User: Which surface does this minibinder cover on its target, a DUF465 domain-containing protein from Methylobacterium?

Target: MAGTTEDRLDDLNGQIAVLKMERADQVLLVEARIDRGQDATEDTVVLREIEARIATLQTRTATFARDPR

Starting binder: MDLEEIAERLEELLKEGGPRRFFLEGTEIVAEAIEEDELDLEDLEELRELAKEFIEEAKEAGSREAIFMVPYLTAFLDTVEDYLAEFEAREQ

Folding the sequences together gives this model.
């Protein structure tokens, strides 16, 4: 009787939400460093890594939307 | 919750000044309304436009608190656009 597919989609959407919040946190850090004239290169790499993880999970959720089983 | 109720709740969340709370609760409210069939495509398009207005208003205000909100407002807009794409895929 378990809604396993629905549970997995909920988990994916939850993971995406957390990552989007982390992205917003990271954007603030990068902008603060730039405003202070500091090097934000490492912080920008972390930002891009967060964005890549979001894109990966979004691809998985799009698969469920077309074939939600 | 319907579109008007959601818009009122989002404005309340903005006034409370918690950017993470705004994002997490705002996206949850929208997702639940979609799951309950309380929003149609036009409603989601209006939410997308509302999110864009929140971003423009925050940028125009220019205060420290408003600027701190912008990345979380952007994340909310991005999430609404994701939900729009999912909604359109299901309508096919």
């Amino acid at each position: 009787m378990a809604g396993t597919t629905e549970d997995r989609l909920d988990d994916l959407n939850g993971q995406i939400a957390v990552l989007k919040m982390e992205r917003a946190d990271q954007v603030l850090l990068v902008e603060a460093r730039i405003d202070r004239g500091q090097d934000a290169t490492e912080d920008t790499v972390v930002l891009r890594e967060i964005e890549a993880r979001i894109a990966t999970l979004q691809t998985r959720t799009a698969t469920f939307a077309r074939d939600p089983r | 919750m319907d579109l008007e109720e959601i818009a009122e709740r989002l404005e309340e969340l903005l006034k409370e000044g918690g950017p993470r709370r705004f994002f997490l609760e705002g996206t949850e409210i929208v997702a639940e309304a979609i799951e309950e069939d309380e929003l149609d495509l036009e409603d989601l398009e209006e939410l997308r436009e509302l999110a864009k207005e929140f971003i423009e208003e925050a940028k125009e205000a220019g205060s420290r608190e408003a600027i701190f909100m912008v990345p979380y407002l952007t994340a909310f807009l991005d999430t609404v656009e994701d939900y729009l794409a999912e909604f359109e895929a299901r309508e096919q």

Reply: It covers a mostly helical face. The target's A17, M21, A24, V27 and L28 form a nonpolar strip flanked by charged K20 and D25, with Q58 and A65 nearby. The 92-residue binder lays its second and fourth helices against this surface. The structures here are computed rather than measured, so every effect on binding is a prediction. Each mutant is compared with the reference, the best design so far.

User: What does F23V/R90F do to the starting binder?

Reply: Binder F23 rests against target A17, K20 and M21, while R90 has no steady partner. Predicted binding is much weaker, and no reliable bound arrangement emerges. Valine may be too small to replace the ring, though R90F could also contribute.

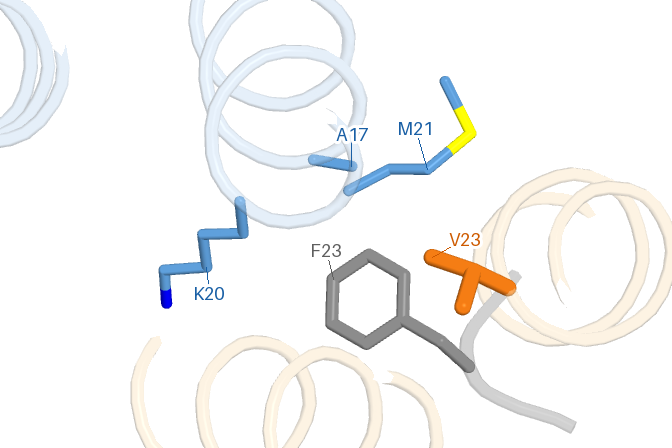
F23V beside target A17, K20 and M21, with the old side chain gray, the new one orange and target residues blue. Only one of the repeated predictions is pictured each time, with dashes for its possible hydrogen bonds; the discussion ignores those that don't recur across predictions.

User: What about R20Q/D82N?

Reply: Binder R20 touches target M21 and forms a salt bridge with D25; binder D82 pairs with target K20 and hydrogen-bonds to Q58. The mutant underperforms badly in silico. Its placement is uncertain, plausibly because neutral amides cannot sustain either salt bridge.

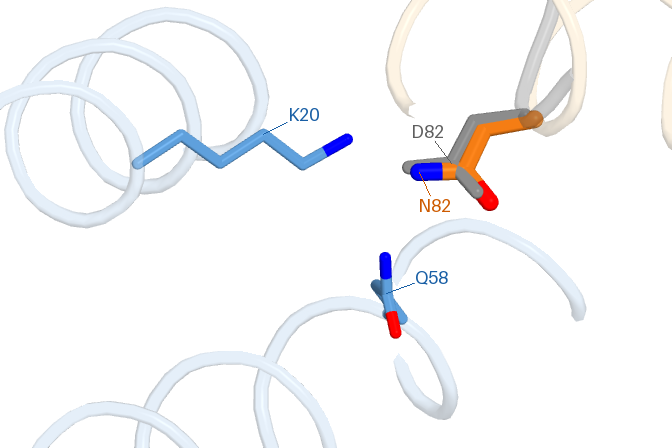
D82N on the reference pose, with target K20 and Q58.

User: And A75L/D78Q?

Reply: Both binder residues meet target K20, A75 through packing and D78 through a salt bridge. The pair is predicted to be strongly deleterious, leaving no well-defined complex. Leucine may crowd the lysine just as glutamine removes a compensating charge.

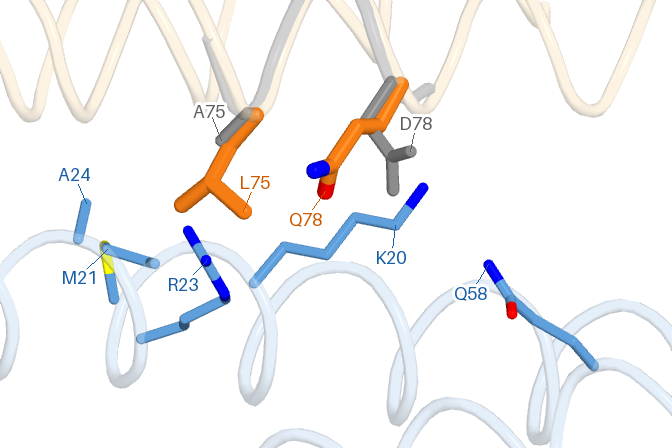
A75L/D78Q on the reference pose, with target K20, M21, R23, A24 and Q58.

User: How does F68K/E86Q fare?

Reply: Binder F68 lies against target L28, and binder E86 against target A65. Predicted affinity increases greatly, and this becomes the reference. K68 still touches target L28, Q86 hydrogen-bonds to target N13, and binder A89 now meets target A65. Lysine can pack with its hydrocarbon stem while leaving its charge in water, and glutamine suits an amide partner; either could explain the gain.

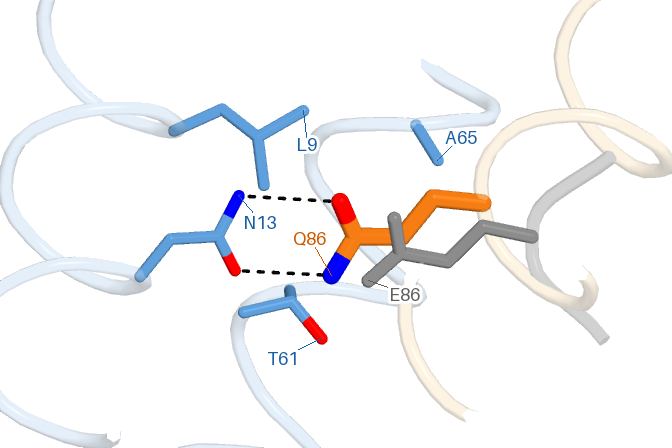
E86Q with target L9, N13, T61 and A65.

User: What happens with R20V/A75K?

Reply: Binder R20 engages target M21 and D25, and binder A75 sits against target K20. These mutations are predicted to impair binding severely, and the binder cannot be placed reliably. Valine cannot form the salt bridge, and the new lysine probably crowds and repels target K20.

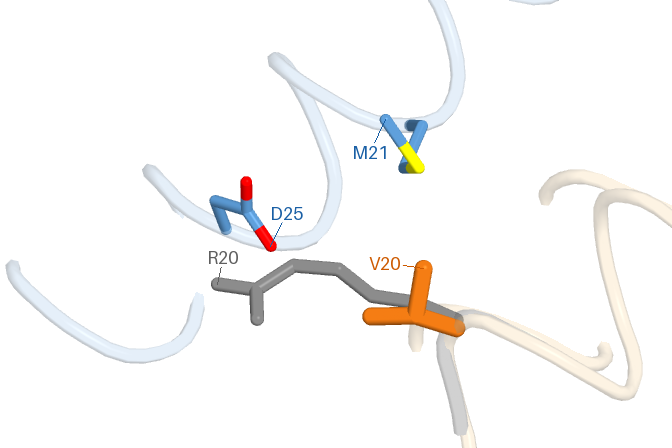
R20V on the reference pose, with target M21 and D25.

User: And L24M/Y83F?

Reply: Binder L24 touches target M21, while binder Y83 only grazes target N13. The mutant outperforms the reference in silico and replaces it. M24 reaches both A17 and M21 of the target, and F83 settles against N13. Closer packing is a likely reason, though the two contributions cannot be separated.

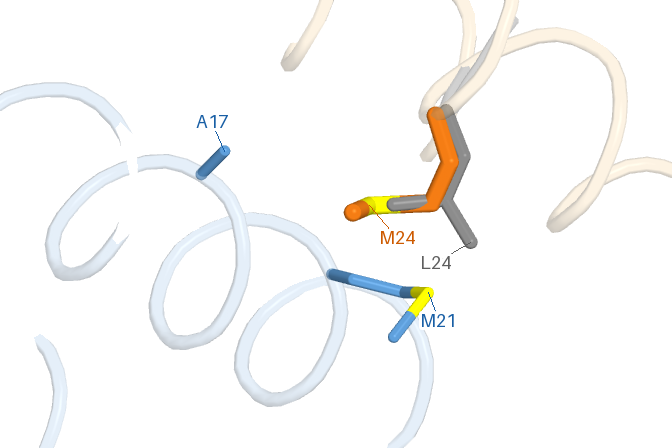
L24M with target A17 and M21.

User: What does F23I/T79Y do?

Reply: Binder F23 covers target A17, K20 and M21, and binder T79 hydrogen-bonds to that same lysine. Predicted affinity decreases sharply, with no dependable binding mode. Branched isoleucine may be a poor substitute for a flat ring, and tyrosine may be too large for threonine's place.

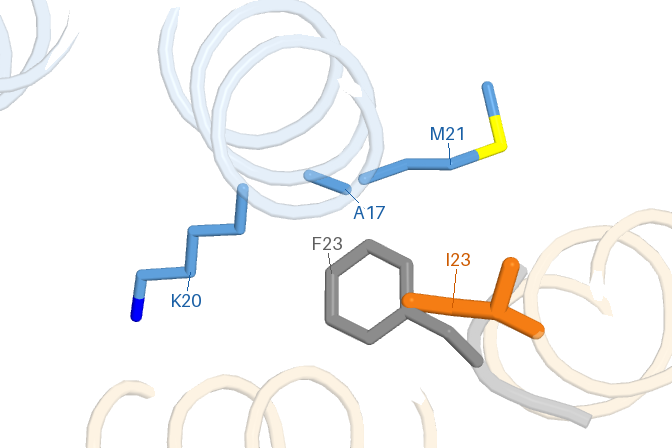
F23I with target A17, K20 and M21.

User: How about F23W/D78K?

Reply: Binder F23 has those same partners, while D78 now touches target K20 and shares a backbone hydrogen bond with it. Predicted binding is far weaker, and the complex is poorly defined. Tryptophan may overfill the space, and another positive charge near target K20 is probably unfavorable.

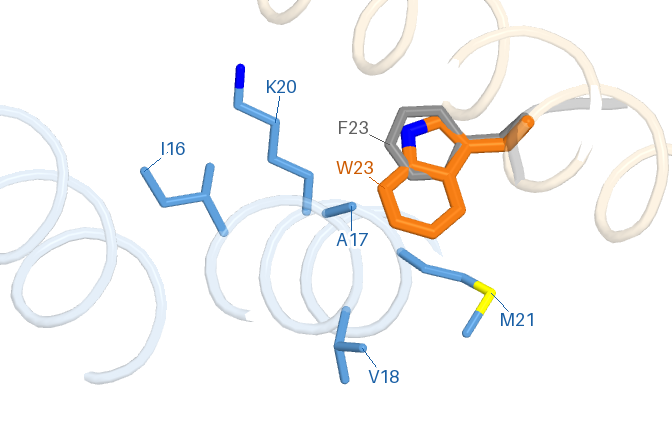
F23W on the reference pose, with target I16, A17, V18, K20 and M21.

User: And K68Q/D82F?

Reply: Binder K68 touches target L28, and binder D82 bonds with target K20 and Q58. The combination is predicted to be highly deleterious. Q68 merely brushes L28, while F82 lies on target Q58 and T61 without aspartate's polar bonds. Binder Q86 and A89 also lose their links to target N13 and A65, suggesting that this end of the helix loosens.

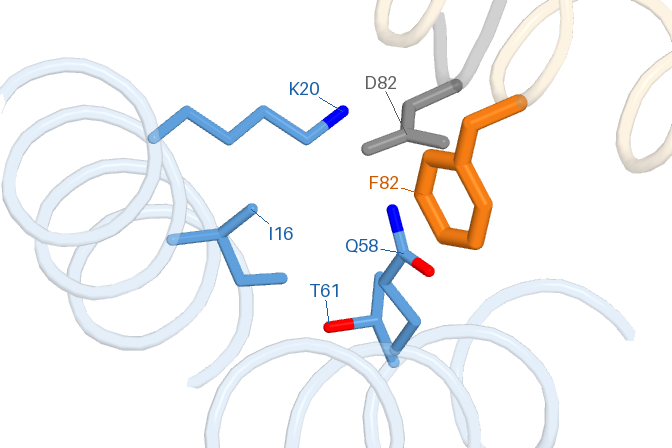
D82F with target I16, K20, Q58 and T61.

User: What comes of E35N/F87E?

Reply: Binder E35 sits near target D10, which is also negative; F87 has no steady partner. The pair is predicted to improve binding and is carried forward. N35 hydrogen-bonds to target D10, plausibly turning repulsion into attraction, although E87, still off the interface, could contribute. Binder R20 also packs against target D25, and binder R90 approaches the like-charged target R69.

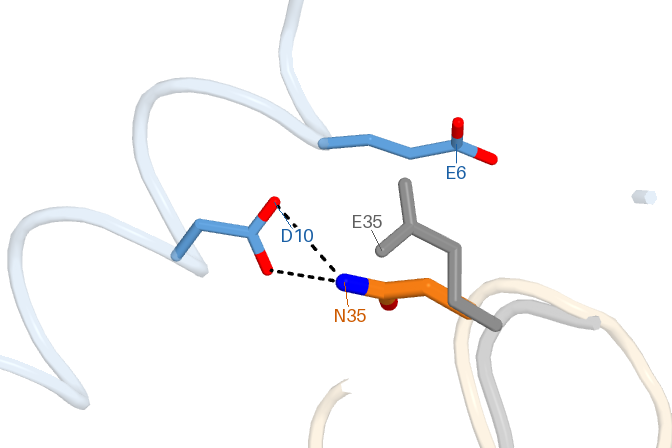
E35N with target E6 and D10.

User: What about A31M/F54L?

Reply: Neither binder residue consistently touches the target. The change is predicted to be neutral, so the reference stays. M31 reaches target N13, L54 remains out of contact, and binder D78 stops packing against target K20. The gain and loss may cancel.

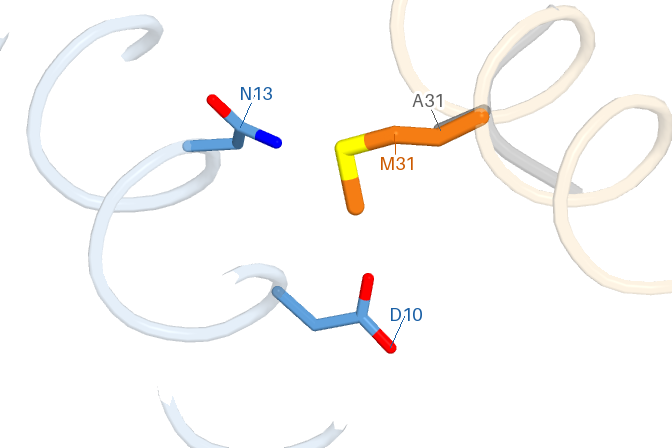
A31M with target D10 and N13.

User: How does K68V/P71W compare?

Reply: Both binder residues touch target L28, and P71 also meets target A24 and V27. This mutant underperforms in silico. V68 keeps L28, while W71 contacts target V27, L28 and E31 but not A24. Binder Y72 trades target L28 for M21, and binder R20 and M24 lose packing against target D25 and A17, respectively. The bulky tryptophan may disturb the fit along the strip.

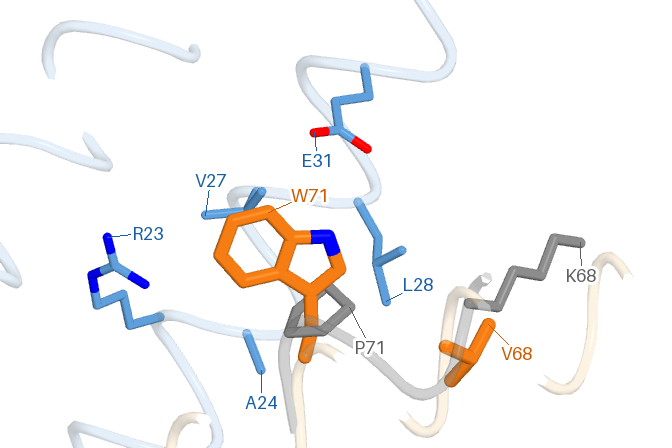
K68V/P71W with target R23, A24, V27, L28 and E31.

User: And R20Y/N35D?

Reply: Binder R20 lies against target M21 and pairs with D25, while binder N35 hydrogen-bonds to target D10. Predicted affinity decreases substantially. Y20 keeps M21 but offers D25 only a hydrogen bond, and D35 has no stable partner. The binder shifts, and its K68 leaves target L28. Losing the salt bridge and restoring a negative charge near D10 probably both matter.

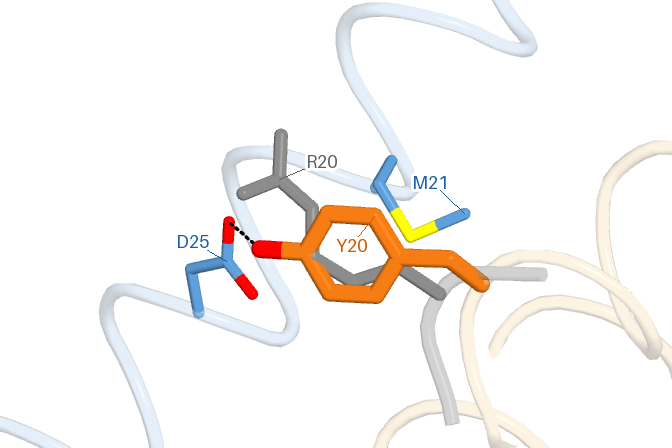
R20Y with target M21 and D25.

User: What does E56S/E91A do?

Reply: These residues, on the binder's third and fourth helices, make no lasting target contact. Predicted binding is essentially unchanged, and the mutations are not kept. Their replacements also lack partners, which may explain the result, although binder D78 loses its packing against target K20.

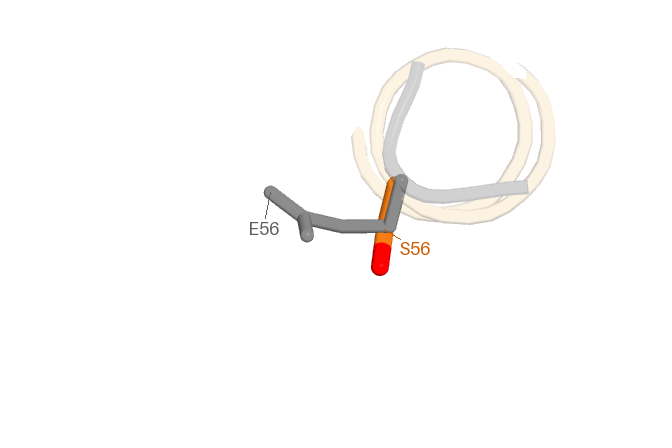
E56S, with no target residue close enough to draw.

User: How about Y72F/E87D?

Reply: Binder Y72 rests on target A24 and L28 and hydrogen-bonds to D25; binder E87 has no regular partner. The mutations are predicted to impair binding. F72 touches target M21, A24 and D25, losing L28 and the hydrogen bond. D87 stays out of contact, and binder R90 is no longer close to target R69. The missing hydroxyl is the likeliest cause, though it is not tested alone.

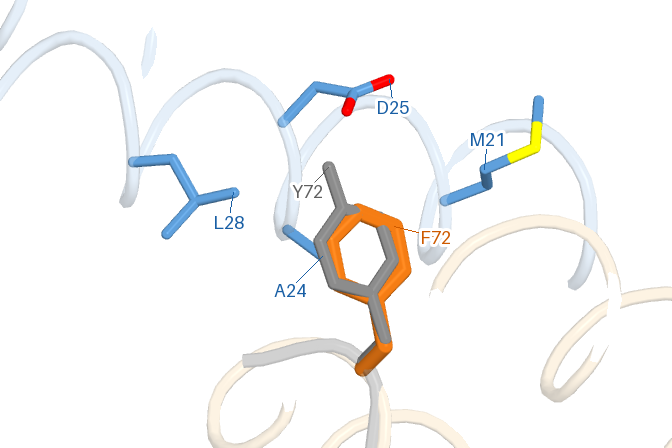
Y72F with target M21, A24, D25 and L28.

User: And E32S/I67R?

Reply: Neither binder position steadily engages the target. The mutant roughly matches the reference in silico and is not adopted. S32 and R67 gain no partners, and the packing lost between binder R20 and target D25, and between binder D78 and target K20, appears to cost little.

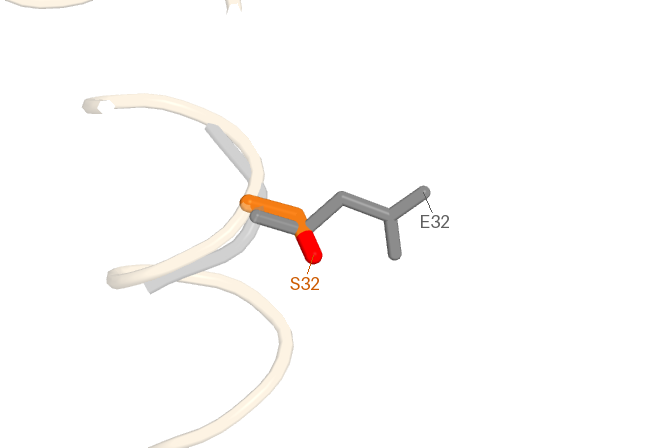
E32S, with no target residue near enough to show.

User: Which design is best overall?

Reply: The one carrying L24M/E35N/F68K/Y83F/E86Q/F87E. Its predicted binding is much stronger than the starting binder's, and its interface is modeled with confidence.

Final binder: MDLEEIAERLEELLKEGGPRRFFMEGTEIVAEAINEDELDLEDLEELRELAKEFIEEAKEAGSREAIKMVPYLTAFLDTVEDFLAQEEAREQ

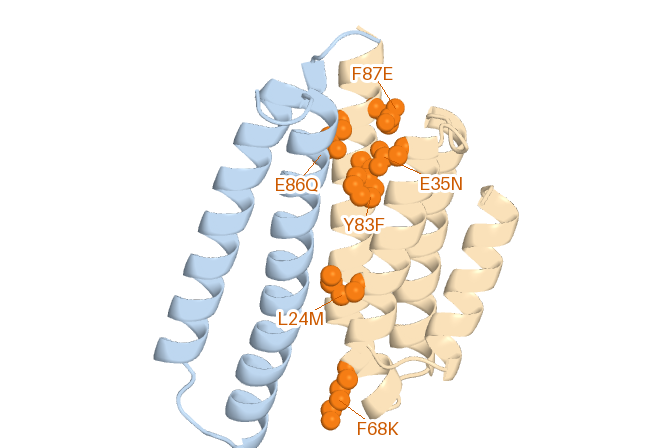
The final complex, with the target pale blue, the binder pale orange and side chains that differ from the start as orange spheres.

User: What does this target want from a binder?

Reply: Because the mutations come in pairs, single-position preferences are inferences. Along the target's nonpolar strip, the predictions favor phenylalanine at binder position 23, flexible methionine at 24, lysine at 68 and compact proline at 71. For target D25, they favor binder R20's positive charge and Y72's hydroxyl. Around target K20, they favor a small A75, a hydrogen-bonding T79, and acidic D78 and D82 on the binder. Neutral amides at binder positions 35 and 86 appear to suit target D10 and N13, with binder F83 packing alongside.

The predictions argue against resizing binder F23, adding bulk at positions 71, 75 or 79, removing the salt bridges of binder R20 and D82, or placing like charges beside target K20 and D10.